Biochemist: What is the target, and where does the binder sit? Here are the sequences.

Target: MDLDPDTLYIALSARNEEGSYHWGLVLPLTRTTCIYYHATFGSETGGKWESRFIEQPLPMRSRALIMLWKVGAIHAKSNSINDELVKFMGGISADGSPSKRTGRDFNCRVWVMDSLAKLGEESLVPVALAFDEIEATAFEHANSVENEVVKGERGPLVVNDDAIARM

Starting minibinder: QTTDAATGVLVKLSVNGKPSTARVFAWRDKDGKLVLRLFLDESDNDPDAVYVFRDADGKLLATVPRSDAVDGIVEAIVDQ

Co-folded model of the target and the binder:
């Protein structure tokens, strides 16, 4: 039910394209707040991709949230995990260029996957599951509950397993 | 062009008079009212957009201006 402190989650939110979600990362800060990390594109950005890191209420209060999936605890070196992660994430490109890791065209999902890859490379979060398996499993989780969540018949799904970390 | 409602009710969407393939969530609530919900994404960047929802027969269900969207959601509740 409650999210784990200092723990990173993948967040999938409803969109208007079948088989598609908006992807982001959530770091809980308090019992009621988090930082939401995502790449976005819109009129307020002048038609350009950019990353945004927003302190906000926990996403359970969003009517668009479908699913959260635990990645793992952040292994920060400083006294402030939040400040260290914001600094690290600020160095990850969100300029709309294709992924240097995979060559795929840029979007919110690709940004999340590239972010997880860099976090894992720097040992900030354990990421042992293959990235295409992370993608497929996240879709499976979200697809299994999307209609019920959108209709308000249940709350968003929280998957609190260790499958991504596999320590 | 008909968007398949993931929730069991078929609804046609047009945006600024042009048919749209965007997915609309459409269902009847416990009171029998038709709920229409569209989640905006990055391609929905026209602040003056007007969203028009029709049933499968072309009957007007609702017209919603972009300015009424809340938290990236365009919605209407249609009382029979």
């Amino acid at each position: 039910m409650d999210l784990d402190p200092d723990t990173l989650y993948i967040a999938l939110s409803a969109r208007n394209e079948e088989g598609s979600y908006h992807w982001g990362l959530v770091l809980p800060l308090t019992r009621t707040t988090c930082i939401y990390y995502h790449a976005t594109f819109g009129s307020e950005t002048g038609g350009k991709w950019e990353s945004r890191f927003i302190e906000q209420p926990l996403p359970m209060r969003s009517r668009a949230l479908i699913m959260l999936w635990k990645v793992g605890a952040i292994h920060a070196k400083s006294n402030s995990i939040n400040d260290e992660l914001v600094k690290f994430m600020g160095g990850i490109s969100a300029d709309g260029s294709p992924s240097k890791r995979t060559g795929r065209d840029f979007n919110c999902r690709v940004w999340v996957m590239d972010s997880l890859a860099k976090l894992g490379e720097e040992s900030l979060v354990p990421v042992a599951l293959a990235f295409d398996e992370i993608e497929a499993t996240a879709f499976e989780h979200a697809n299994s509950v999307e209609n019920e969540v959108v209709k308000g018949e249940r709350g968003p799904l929280v998957v609190n397993d260790d499958a991504i970390a596999r320590m | 062009q008909t968007t398949d409602a993931a929730t069991g009710v078929l609804v046609k969407l047009s945006v600024n008079g042009k048919p749209s393939t965007a997915r609309v969530f459409a269902w009847r609530d416990k009171d029998g009212k038709l709920v229409l919900r569209l989640f905006l994404d990055e391609s929905d960047n026209d602040p003056d957009a007007v969203y028009v929802f029709r049933d499968a027969d072309g009957k007007l269900l609702a017209t919603v201006p972009r300015s009424d969207a809340v938290d990236g959601i365009v919605e209407a509740i249609v009382d029979q």

Structural biologist: The target is an HNH nuclease domain-containing protein from Helotiales, possibly just one domain of it. Its site combines loops around R15, N16, F41 and R63 with a helical patch at E146, V150 and K151. All structures and outcomes here come from computational prediction, not measurement.

Biochemist: The first round changes the binder by F25->M. What happens?

Structural biologist: F25, on strand 2, rests against target E146 and V150. Methionine is predicted to be strongly deleterious. No reliable pose emerges, suggesting that a flexible chain cannot replace the flat ring.

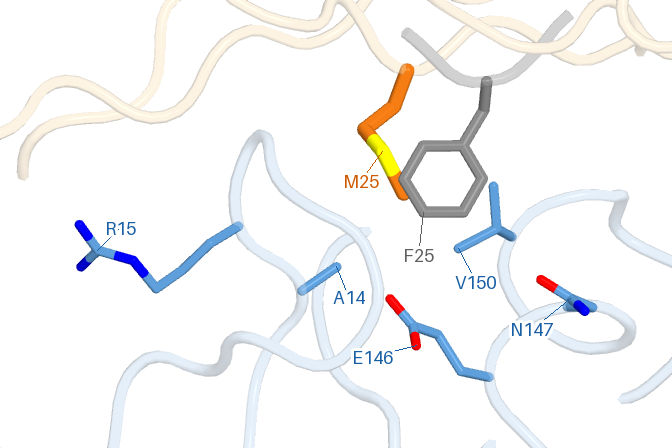
F25->M beside target E146, N147 and V150, with the old side chain gray, the new one orange and target residues blue. Each close-up shows one of several predicted models, with close polar atoms joined by dashes; only those that persist from model to model count as bonds in the text.

Biochemist: And S43->D, on the starting design?

Structural biologist: This binder loop serine has no consistent partner. The change is predicted to be neutral. Aspartate grazes target F41 and G42, while binder E42 trades target R15 and F41 for T40, perhaps an even exchange.

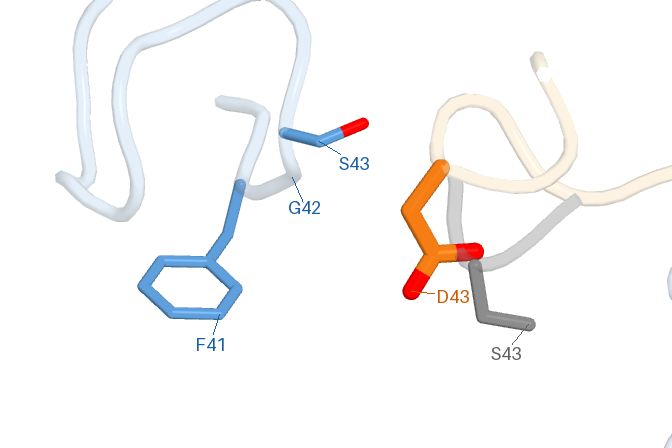
Binder S43->D near target F41, G42 and S43, with the old binder overlaid on the new pose.

Biochemist: What about its neighbor, with E42->T?

Structural biologist: E42 forms a salt bridge with target R15 and touches target F41. In silico, threonine ties with the incumbent, still the starting design. Its hydrogen bond to that phenylalanine's backbone may offset the lost bridge.

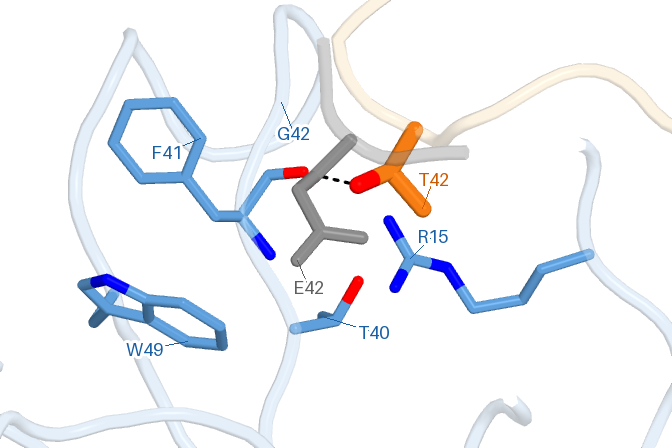
E42->T near target R15, T40 and F41.

Biochemist: Suppose D4->N comes with E42->L?

Structural biologist: Loop residue D4 has no lasting target contact, and E42 meets target R15 and F41 as before. The pair outperforms the start in silico and becomes the incumbent. N4 stays unengaged, L42 nestles against target H22, T40 and W49, and binder N45 reaches target S43. Burying leucine is the likelier explanation, though neither change is tested alone.

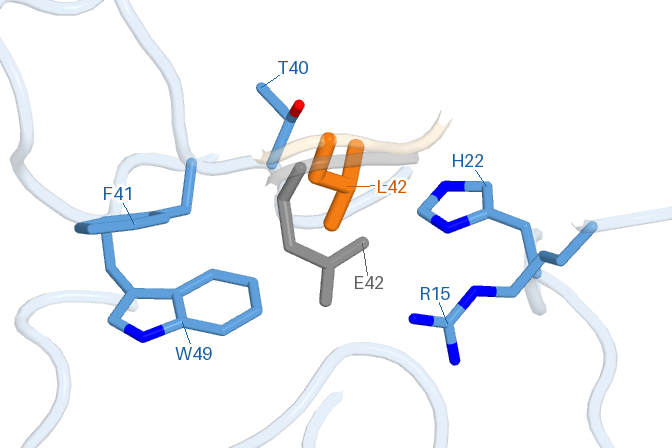
E42->L among target R15, H22, T40, F41 and W49.

Biochemist: How does F25->L do on that design?

Structural biologist: The ring lies against target E146 and V150. Leucine underperforms the incumbent in silico. It keeps only V150, the pose shifts, and binder R23 loses contacts with target N16 and E18, although others form along binder residues 41 to 43. Taken with methionine, this suggests that hydrophobicity without the ring's shape is insufficient.

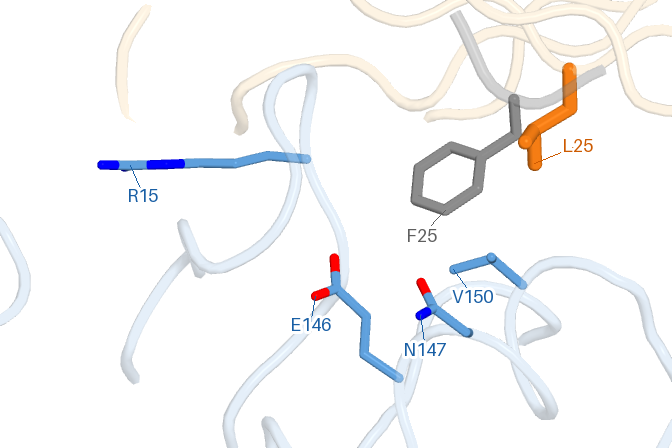
F25->L beside target E146, N147 and V150.

Biochemist: What comes of L38->Q with I73->Q?

Structural biologist: L38, on strand 3, touches target N16, and I73, on strand 6, leans on target R63. Together the changes are predicted to be very harmful. The binder has no dependable placement, possibly because polar amides spoil nonpolar packing, but this round cannot apportion blame.

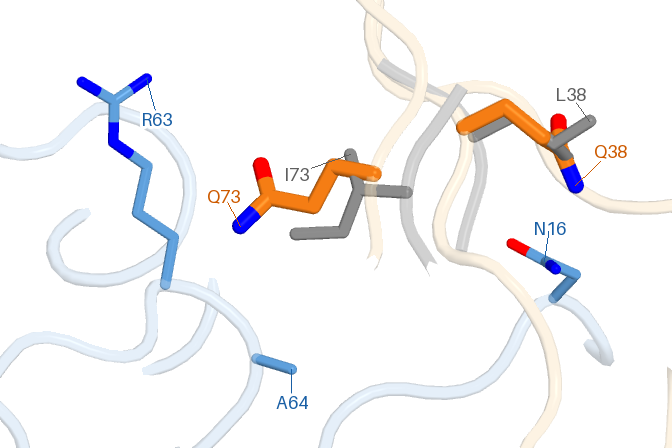
L38->Q and I73->Q near target N16, R63 and A64.

Biochemist: And F39->H with L40->M?

Structural biologist: F39, on strand 3, sits among target A14, R15, A64 and V150, and its backbone hydrogen-bonds to target N16. Loop residue L40 only brushes N16. This variant underperforms badly in silico, with no convincing pose. A smaller, polar histidine may fill that hollow poorly, though methionine could contribute.

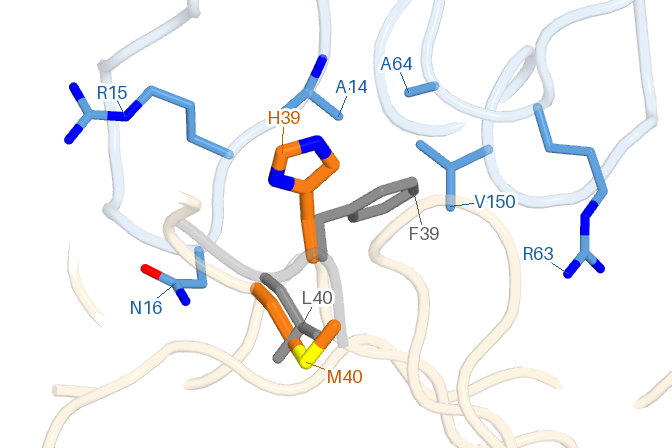
F39->H and L40->M overlaid on the earlier pose, near target A14, R15, N16, A64 and V150.

Biochemist: What does L38->A do alone?

Structural biologist: It trims the leucine that touches target N16. The prediction is strongly deleterious, and the binding arrangement becomes uncertain. That contact hardly explains so large an effect, so leucine may also support the binder's fold, which would fit the glutamine round too.

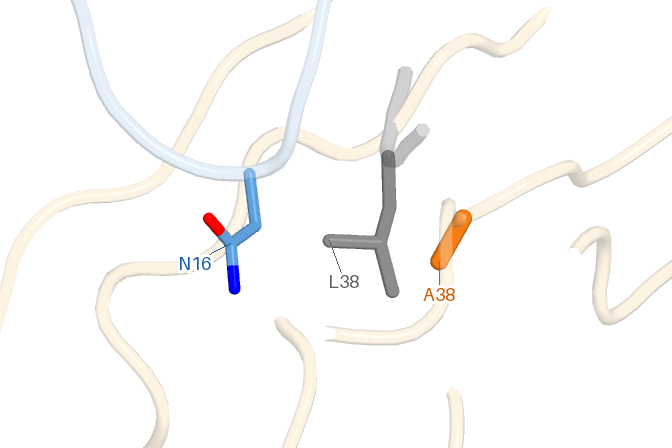
L38->A beside target N16.

Biochemist: How about W27->D?

Structural biologist: W27, on strand 2, covers target V150 and K151. Aspartate is predicted to be very harmful, leaving no trustworthy pose. A small carboxylate probably cannot replace a broad ring against valine and the hydrocarbon stem of lysine, despite the nearby positive charge.

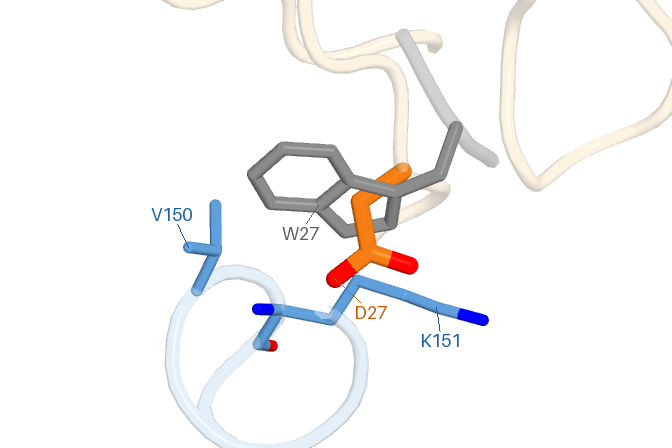
W27->D overlaid on the earlier pose, beside target V150 and K151.

Biochemist: What happens with L42->R?

Structural biologist: L42 contacts target H22, T40 and W49. Arginine is predicted to be harmless but no advance, so leucine stays. R42 hydrogen-bonds to H22 and still touches T40, perhaps compensating for the lost packing.

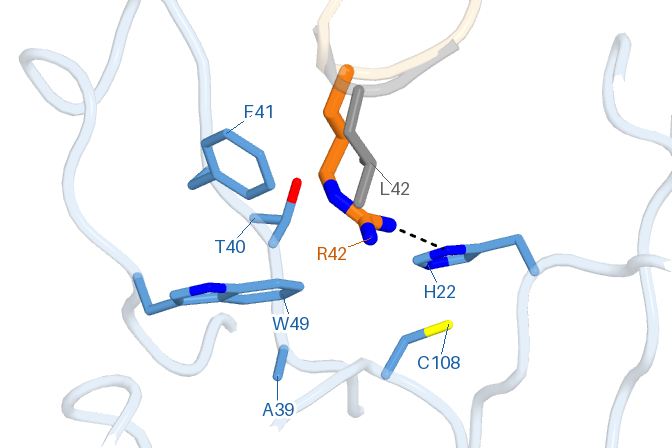
L42->R among target H22, T40, F41 and W49.

Biochemist: And E75->D?

Structural biologist: E75, on strand 6, makes a salt bridge with target R63. Shortening it comes out neutral in silico and is not kept. The bridge survives, and the backbone of binder V70 gains a hydrogen bond to R63. Either acid apparently reaches far enough.

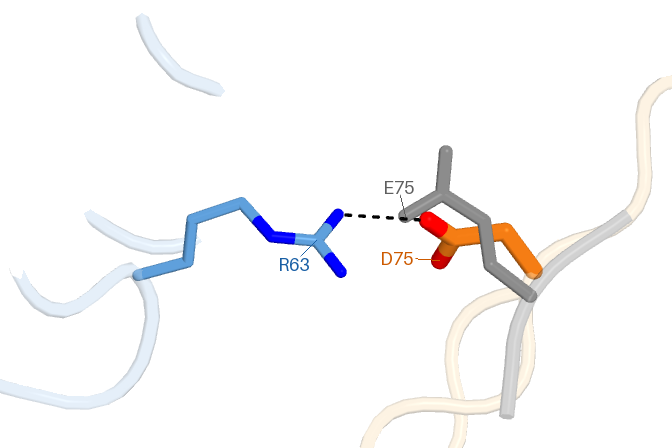
E75->D beside target R63.

Biochemist: What does R23->K do?

Structural biologist: This loop arginine lies along target N16, E17 and E18, hydrogen-bonds to the target backbone at R15 and N16, and pairs with the charges of E18 and E146. Lysine matches the incumbent in silico, so arginine stays. Only the R15 bond disappears, suggesting that another long, positive side chain can serve.

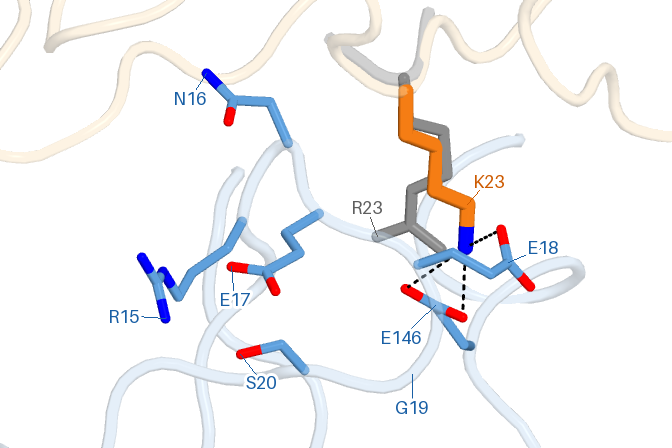
R23->K near target R15, N16, E17, E18 and E146.

Biochemist: How does D41->N fare?

Structural biologist: Binder D41, in a loop, forms a salt bridge with target R15. The change is predicted to be beneficial, and this design becomes the incumbent. N41 rests against R15 and hydrogen-bonds to target N16, including its backbone. An amide can donate hydrogen bonds where a carboxylate cannot, which plausibly outweighs the lost charge pair.

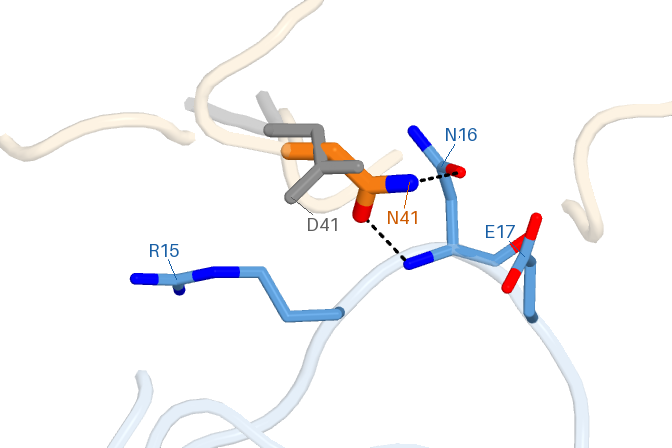
D41->N beside target R15, N16 and E17.

Biochemist: What about L42->E with I77->T?

Structural biologist: L42 now touches target T40, F41 and W49, while I77, on strand 6, has no regular target partner. The combination is predicted to be neutral and is not carried forward. E42 hydrogen-bonds to target H22 and touches F41, and T77 stays unengaged. Polar contacts may again substitute for packing, though the two changes are not separated.

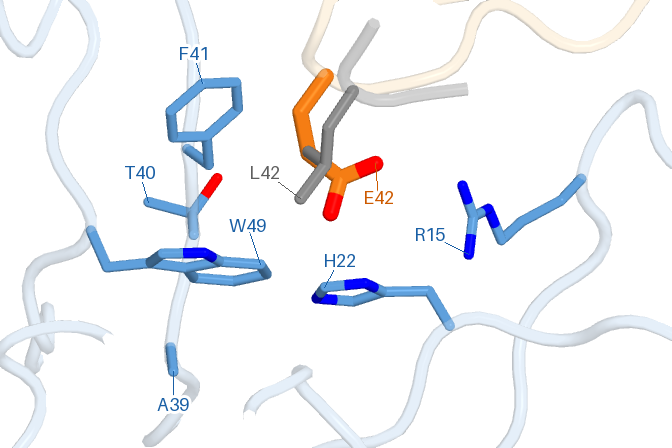
L42->E among target H22, T40, F41 and W49.

Biochemist: And R23->T with V70->L?

Structural biologist: R23 links target R15, N16 and E18 to E146, whereas loop residue V70 just skims target R63. In silico, the pair underperforms the incumbent by a wide margin. No credible pose remains. Threonine lacks the reach and charge that lysine preserves, a likely cause, but V70->L cannot be excluded.

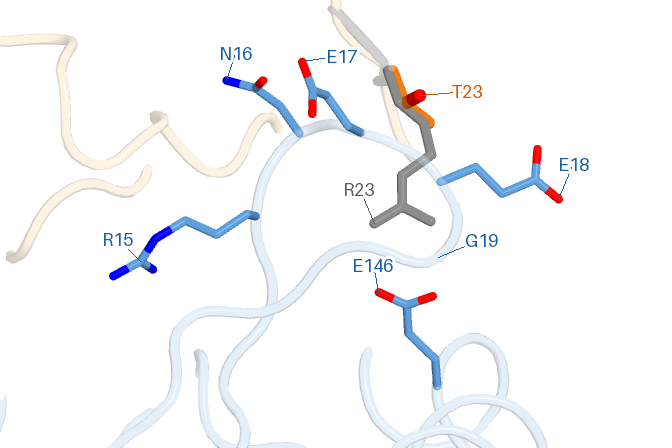
R23->T overlaid on the earlier pose, near target R15, N16, E18 and E146.

Biochemist: Which design is best overall?

Structural biologist: The one carrying D4->N, D41->N and E42->L, which outperforms the start in silico.

Final design: QTTNAATGVLVKLSVNGKPSTARVFAWRDKDGKLVLRLFLNLSDNDPDAVYVFRDADGKLLATVPRSDAVDGIVEAIVDQ

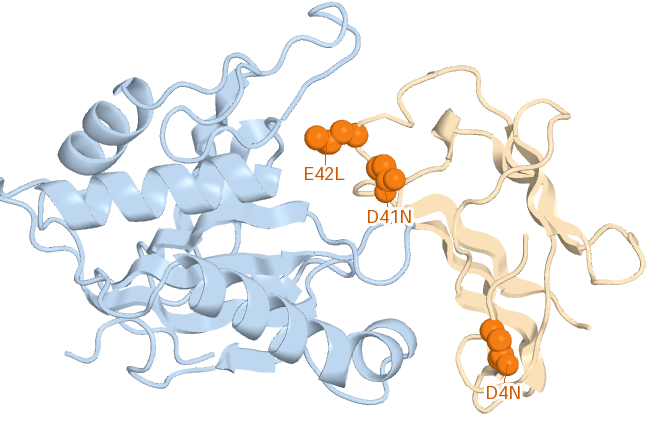
The final complex, with the target pale blue, the binder pale orange and side chains that differ from the start as orange spheres.

Biochemist: So what does this target want from a binder?

Structural biologist: The predictions favor aromatic rings at binder positions 25 and 27, against the helix around target V150, and leucine at 38. They probably also favor phenylalanine at 39 and a long, positive side chain at 23, though the losses there come from paired changes. At binder position 41, they prefer an amide that hydrogen-bonds to target N16 over an acid.

Binder position 42 is more permissive: leucine suits the patch around target T40 and W49, but arginine does about as well. Either acid at binder position 75 pairs with target R63. The predictions argue against replacing the aromatic rings with smaller side chains, trimming L38, or making L38 and I73 polar together.